Q: I have a helical minibinder against a PepSY domain-containing protein from Paenibacillus.

Starting design: SQIKRMIKTLRKRIIKLAKKSPELLIKQIYSTIDMFLNQDPNFNPDEEDEDEEDFEADQELTEKQYTRFQRKYKRKVIKIFRKVLKILLQ

Target: MNHNQNEATANGSSDEVITKAKTTAVQYFKEKYNLDVEITKEEMMPSIVADKVNLEGYVVDHPEQTFKISVDFNTGETSNFVMNPELRKAIKGE

Predicted structure:
């Protein structure tokens, strides 16, 4: 069992990275837009390409308002923010 | 430009991994290509890009802009991967 603890620490970085990226994205939407969001899809980019997690989700109580966003798990920087038309209308208005 | 910075990082990582384990690099190249092809069924890695389209990291994008940006980036990555494989598999 102690072997799994060491292996989990080495491998846990992927699950820890994804969890941290989800938290960063949720906080980003709350702080910038005062929106509560739910993350529905997480995809780690290949490590040779980028240190990023690609996330997809929706606004709580407004599942038609969807987004995509990427989080760099070394810096916490967000990028490639994509809004569908419903979310864009909600944030930017008409 | 974001694509130029991403490609610069890719080249550095390729060199670093090639020195450490060429076999692992080859496996990651094939795995990455498979991932790119599976994520987007309409992606054609051999298609030419007309204009250099790039966006800042904090720029808000439409789905169409994102798709074009991602496809352009993936094509550039695949071109680099093919050159690397040619060198490594001789």
């Amino acid at each position: 069992m102690n072997h799994n603890q060491n292996e989990a620490t080495a491998n846990g970085s992927s699950d820890e990275v994804i969890t941290k990226a989800k938290t960063t994205a949720v906080q980003y939407f709350k702080e910038k837009y005062n929106l509560d969001v739910e993350i529905t899809k997480e995809e780690m980019m290949p490590s040779i390409v980028a240190d990023k997690v690609n996330l997809e989700g929706y606004v709580v109580d407004h599942p038609e308002q969807t987004f995509k966003i990427s989080v760099d798990f070394n810096t916490g920087e967000t990028s490639n923010f994509v809004m569908n038309p419903e979310l864009r209308k909600a944030i930017k208005g008409e | 430009s974001q694509i130029k910075r991403m490609i610069k990082t890719l080249r550095k990582r390729i060199i670093k991994l090639a020195k450490k384990s060429p076999e692992l690099l080859i496996k990651q190249i094939y795995s990455t290509i498979d991932m790119f092809l599976n994520q987007d069924p309409n992606f054609n890695p051999d298609e030419e890009d007309e204009d250099e389209e790039d966006f800042e990291a904090d720029q808000e994008l439409t789905e169409k802009q994102y798709t074009r940006f991602q496809r352009k980036y993936k094509r550039k990555v695949i071109k680099i991967f093919r050159k690397v494989l040619k060198i490594l598999l001789q």

How does it sit?

A: Binder Leu10, Arg13, Ile14, Thr32, Met35, Tyr73 and Phe81 surround the target loop from Pro46 to Asp51. The binder's own loop and third helix meet a second patch around target Asn80 to Met83. All structures and outcomes here are model predictions, so experiments might show something different.

Q: Does Arg13Asn+Leu25Val strengthen the binder's hold?

A: Arg13 meets target Ser47, Ile48 and Ala50 and salt-bridges target Asp51; Leu25 grazes target Ile48. Predicted binding stays roughly where it was, so the start remains the current lead. Asn13 loses the bridge but adds a hydrogen bond to the backbone of target Ile48, which may compensate.

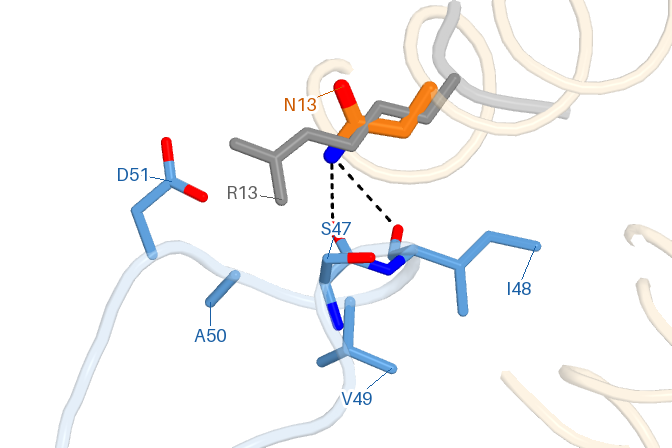
Arg13Asn beside target Ser47 to Asp51, with the old side chain gray, the new one orange and target residues blue. In every panel, a dashed line is a polar contact in that particular model; the discussion ignores those that don't recur across predictions.

Q: Explain what Lys8Arg+Glu63Pro does to binding.

A: Lys8 has no lasting target contact; Glu63 salt-bridges target Lys68 and touches target Val82. The variant impairs predicted binding. The bridge disappears, as does a backbone hydrogen bond from binder Leu61 to target Phe81, suggesting that proline also disturbs the neighboring loop.

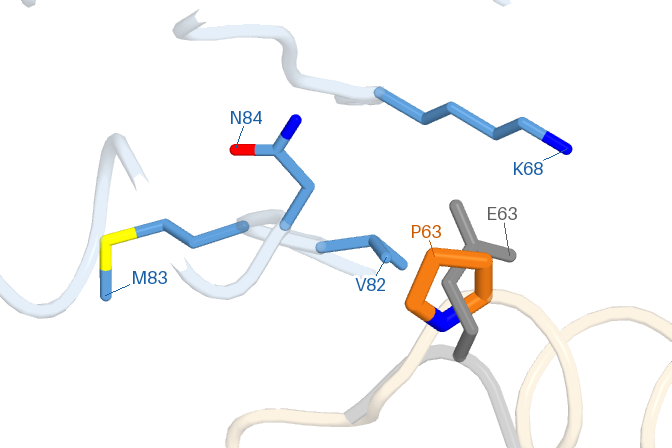
Glu63Pro with target Lys68, Val82, Met83 and Asn84.

Q: Should Gln28Leu+Ala57Thr be considered a gain-of-binding variant?

A: Gln28 brushes target Ser47 and Ile48; Ala57 shares a backbone hydrogen bond with target Asn80. The predicted effect is neutral, and neither substitution is kept. Thr57 bonds to target Glu77 instead, plausibly an even trade.

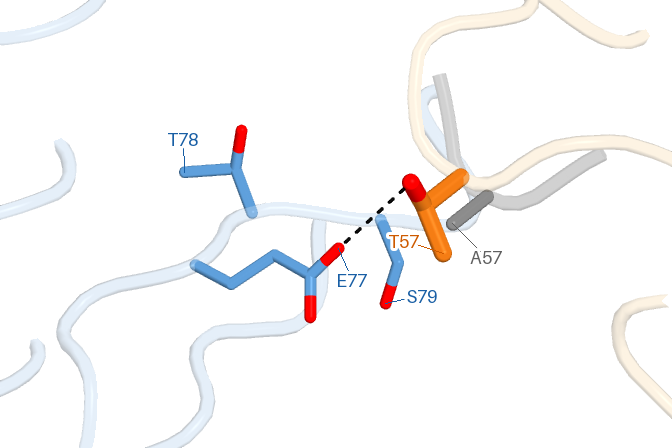
Ala57Thr with target Glu77, Thr78 and Ser79.

Q: Before I order Gln2Lys+Thr32Ile, does it hurt binding?

A: Gln2 skims target Lys52, Ser79 and Asn80; Thr32 rests on target Pro46. The pair is computed to be essentially neutral and is set aside. Ile32 additionally reaches target Val49, but Lys2 puts positive charge near target Lys52, so the effects may cancel.

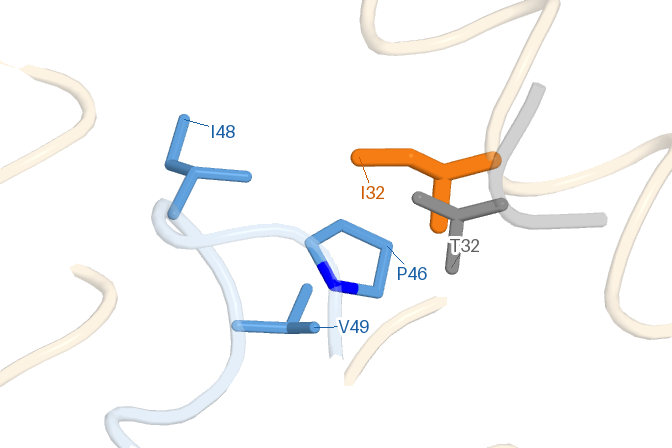
Thr32Ile with target Pro46, Ile48 and Val49.

Q: Does Arg11Lys+Glu60Val tighten the hold?

A: Arg11 has no regular target partner. Glu60 lies against target Phe81 and Met83, hydrogen-bonds to target Tyr33 and salt-bridges target Lys92. Predicted binding strengthens, making this the current lead. Val60 keeps only the nonpolar contacts, and probably suits that greasy patch better than a charge that must shed water.

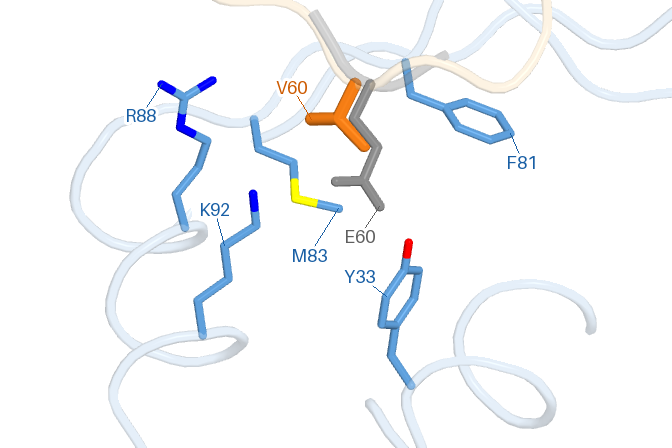
Glu60Val with target Tyr33, Phe81, Met83 and Lys92.

Q: What does Ser31Glu+Val60Glu do to binding?

A: Ser31 makes no consistent contact; Val60 covers target Phe81 and Met83. Modelled binding is impaired. Glu60 regains its bridge to target Lys92 but loses target Phe81, which supports a nonpolar preference here, although Glu31 could contribute.

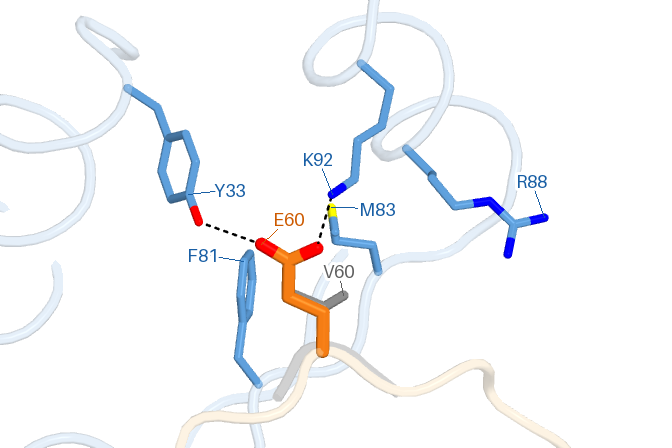
Val60Glu with target Tyr33, Phe81, Met83 and Lys92.

Q: Does Val60Ala+Glu63Asp count as a gain of binding?

A: Val60 sits against target Phe81 and Met83, and Glu63 against target Lys68 and Val82. The variant is predicted to lose binding. Ala60 no longer reaches target Met83, and Asp63 forms no salt bridge. Both side chains are probably too short.

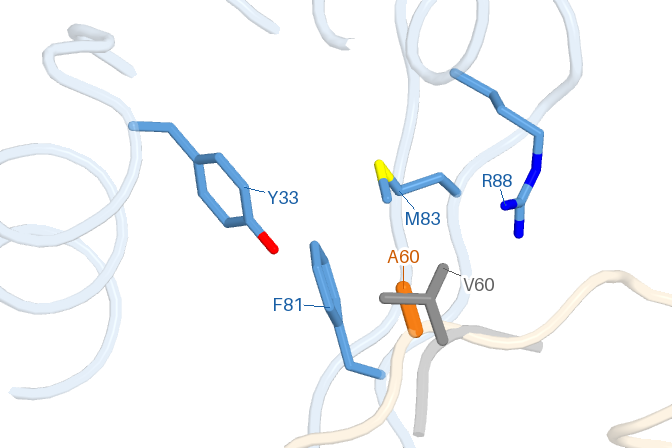
Val60Ala with target Tyr33, Phe81, Met83 and Arg88.

Q: Before Asp58Tyr+Tyr66Glu goes on the order sheet, does it hurt?

A: Asp58 only brushes target Phe81; Tyr66 leans on target Lys68 and Val82. Predicted binding suffers badly. Tyr58 finds no stable partner, and Glu66 retains only target Val82. Replacing a broad aromatic surface with a charge is a likely cause.

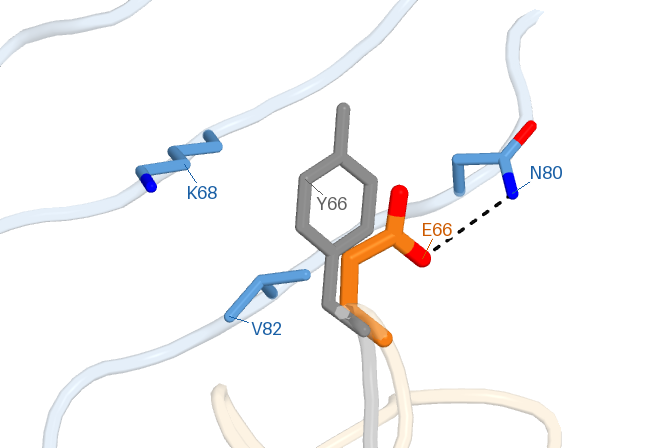
Tyr66Glu with target Lys68, Asn80 and Val82.

Q: Does Lys64Glu+Tyr73Leu strengthen binding?

A: Lys64 has no persistent contact, while Tyr73 rests on target Val49. Binding is predicted to strengthen, and this becomes the current lead. Glu64 has no partner either, and Leu73 merely grazes target Met45. Elsewhere, binder Gln2 bonds to target Lys52 and binder Phe36 meets target Pro46, but other contacts vanish, leaving no clear explanation.

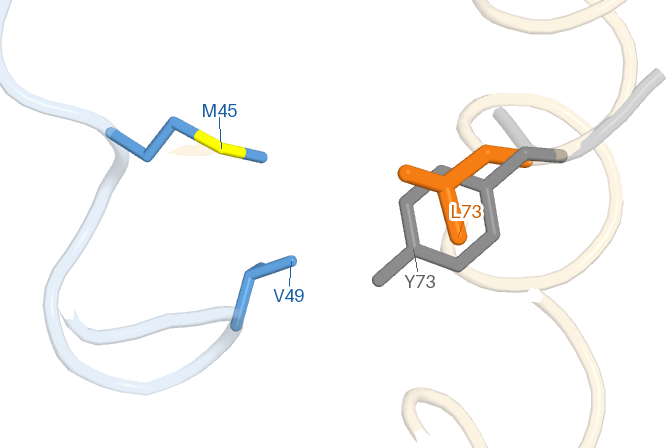
Tyr73Leu with target Met45 and Val49.

Q: Explain the effect of Met6Phe+Leu25Phe.

A: Met6 lightly touches target Met45, Val49 and Ala50, and Leu25 skims target Ile48. The pair impairs modelled binding. Phe6 settles on target Val49 and Phe25 on target Ile48, yet binder Gln2, Leu10 and Phe36 lose contacts. The rings may shift the fit around the target loop.

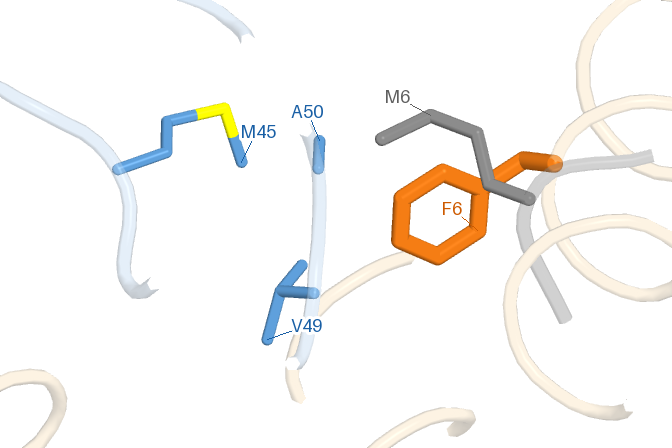
Met6Phe with target Met45, Val49 and Ala50.

Q: Is Leu10Met+Leu73Arg a gain-of-binding variant?

A: Leu10 nestles against target Ile48; Leu73 just reaches target Met45. The prediction is a loss of binding. Met10 moves over to target Val49, while Arg73 makes only glancing contacts. A looser grip on target Ile48, or a charge without a target partner, could be responsible.

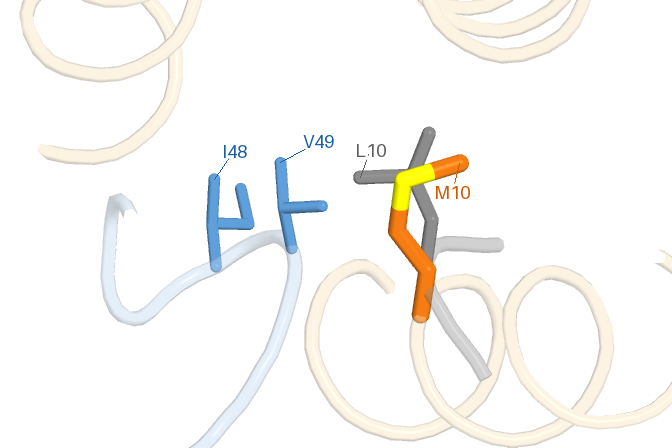
Leu10Met with target Ile48 and Val49.

Q: Before I order Met35Tyr+Phe69Leu, would binding suffer?

A: Met35 lies on target Pro46, and Phe69 grazes target Asn80. The pair is actually predicted to help, and it becomes the current lead. Tyr35 keeps the proline contact while also touching and hydrogen-bonding to target Glu43; Leu69 stays marginal. Binder Arg5 gains a bridge to target Glu77, and binder Leu61 a backbone bond to target Met83. Tyrosine's ring and hydroxyl plausibly suit this mixed surface, though either substitution could matter.

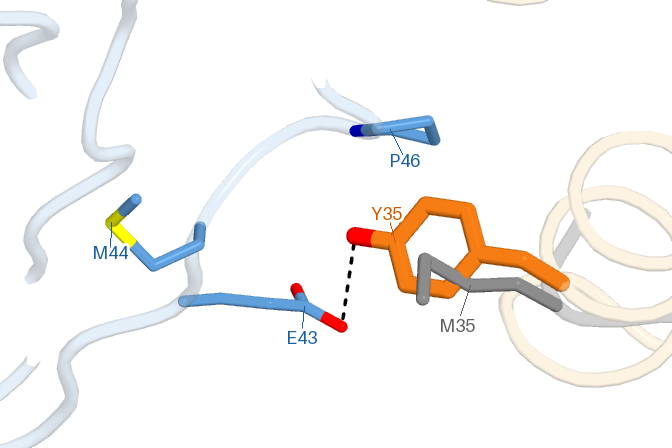
Met35Tyr with target Glu43, Met44 and Pro46.

Q: Does Arg13Phe+Leu69Met give a firmer hold?

A: Arg13 bonds to the backbone of target Ser47, touches target Ile48 and pairs with target Asp51; Leu69 skims target Asn80. Predicted binding gets much weaker. Phe13 keeps only target Ile48, while Met69 remains peripheral. Unlike asparagine, phenylalanine offers no side-chain hydrogen bonds, which may explain the difference.

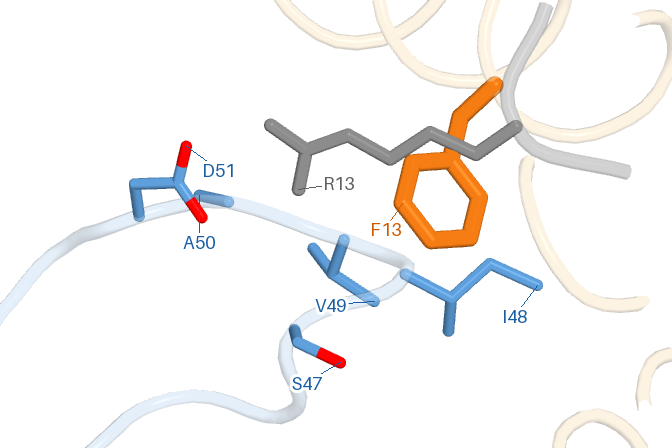
Arg13Phe with target Ser47 to Asp51.

Q: How does Phe36Val+Glu63Leu affect binding?

A: Phe36 brushes target Pro46 and Val49; Glu63 pairs with target Lys68. Computed binding is impaired. Val36 falls out of steady contact, and Leu63 touches the lysine without balancing its charge. As with proline and aspartate there, the missing bridge is a likely cost.

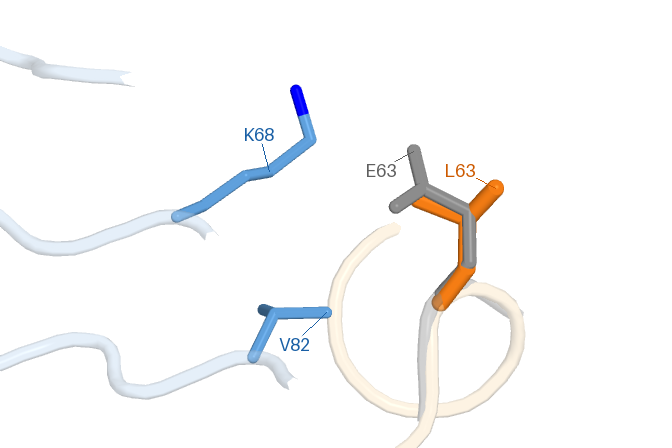
Glu63Leu with target Lys68 and Val82.

Q: Should I regard Met6Val+Thr32Trp as a gain of binding?

A: Met6 now rests on target Met45, and Thr32 on target Pro46. A large loss of binding is predicted. Val6 switches to target Val49, Trp32 to target His3 and Ile48, and binder Tyr35 loses its packing against target Glu43. Since isoleucine seems tolerated at binder position 32, tryptophan may be too bulky.

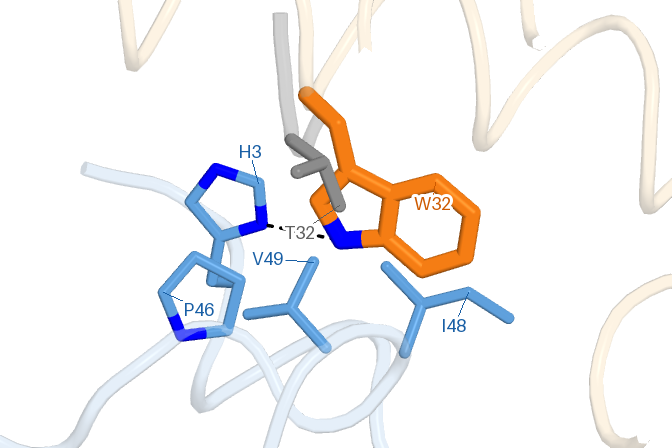
Thr32Trp with target His3, Pro46, Ile48 and Val49.

Q: Before I put Ile14Val+Leu61Ala on the order sheet, does it hurt?

A: Ile14 grazes target Ile48; Leu61's backbone bonds to target Phe81, Met83 and Arg88. Binding is expected to suffer. Val14 sits against target Ile48, but Ala61 loses the bond to target Arg88, and binder Arg5 loses its bridge. Leucine may help hold the binder loop in shape.

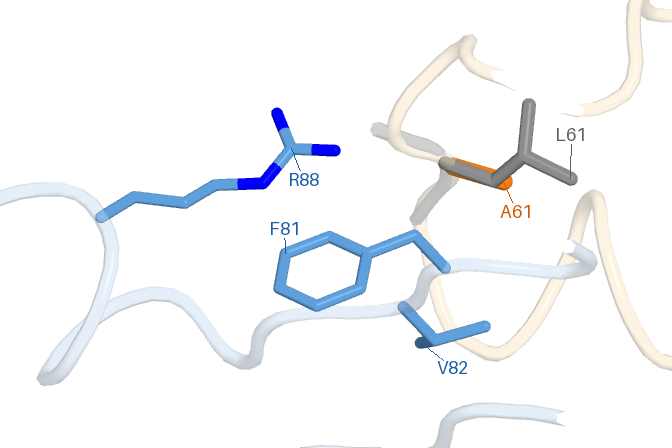
Leu61Ala with target Phe81, Val82 and Arg88.

Q: Which design is best overall?

A: The one carrying Arg11Lys+Met35Tyr+Glu60Val+Lys64Glu+Phe69Leu+Tyr73Leu. It is predicted to bind far better than the start, with a confidently modelled interface.

Final design: SQIKRMIKTLKKRIIKLAKKSPELLIKQIYSTIDYFLNQDPNFNPDEEDEDEEDFEADQVLTEEQYTRLQRKLKRKVIKIFRKVLKILLQ

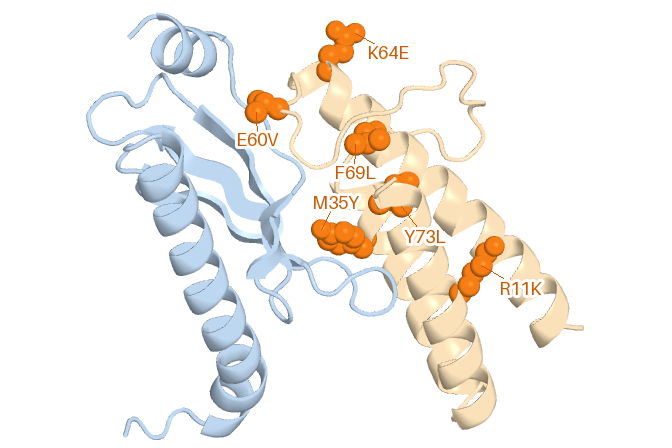
The final complex, with the target pale blue, the binder pale orange and side chains that differ from the start as orange spheres.

Q: What does this target want from a binder?

A: Substitutions come in pairs here, so individual preferences are inferences. Along target Glu43 to Asp51, the predictions favor a binder with leucine at 10 and its Phe81 against target Ile48, a hydrogen-bond donor such as arginine or asparagine at 13, a modest side chain at 32, and tyrosine at 35 spanning target Glu43 and Pro46.

At the second patch, they favor binder Val60 on target Phe81 and Met83, binder Leu61 for backbone pairing, binder Glu63 reaching target Lys68, and the aromatic ring of binder Tyr66 over target Val82. They disfavor bulky rings at binder positions 6, 13, 25 and 32, a negative charge at 60 or 66, and shorter side chains at 60, 61 or 63.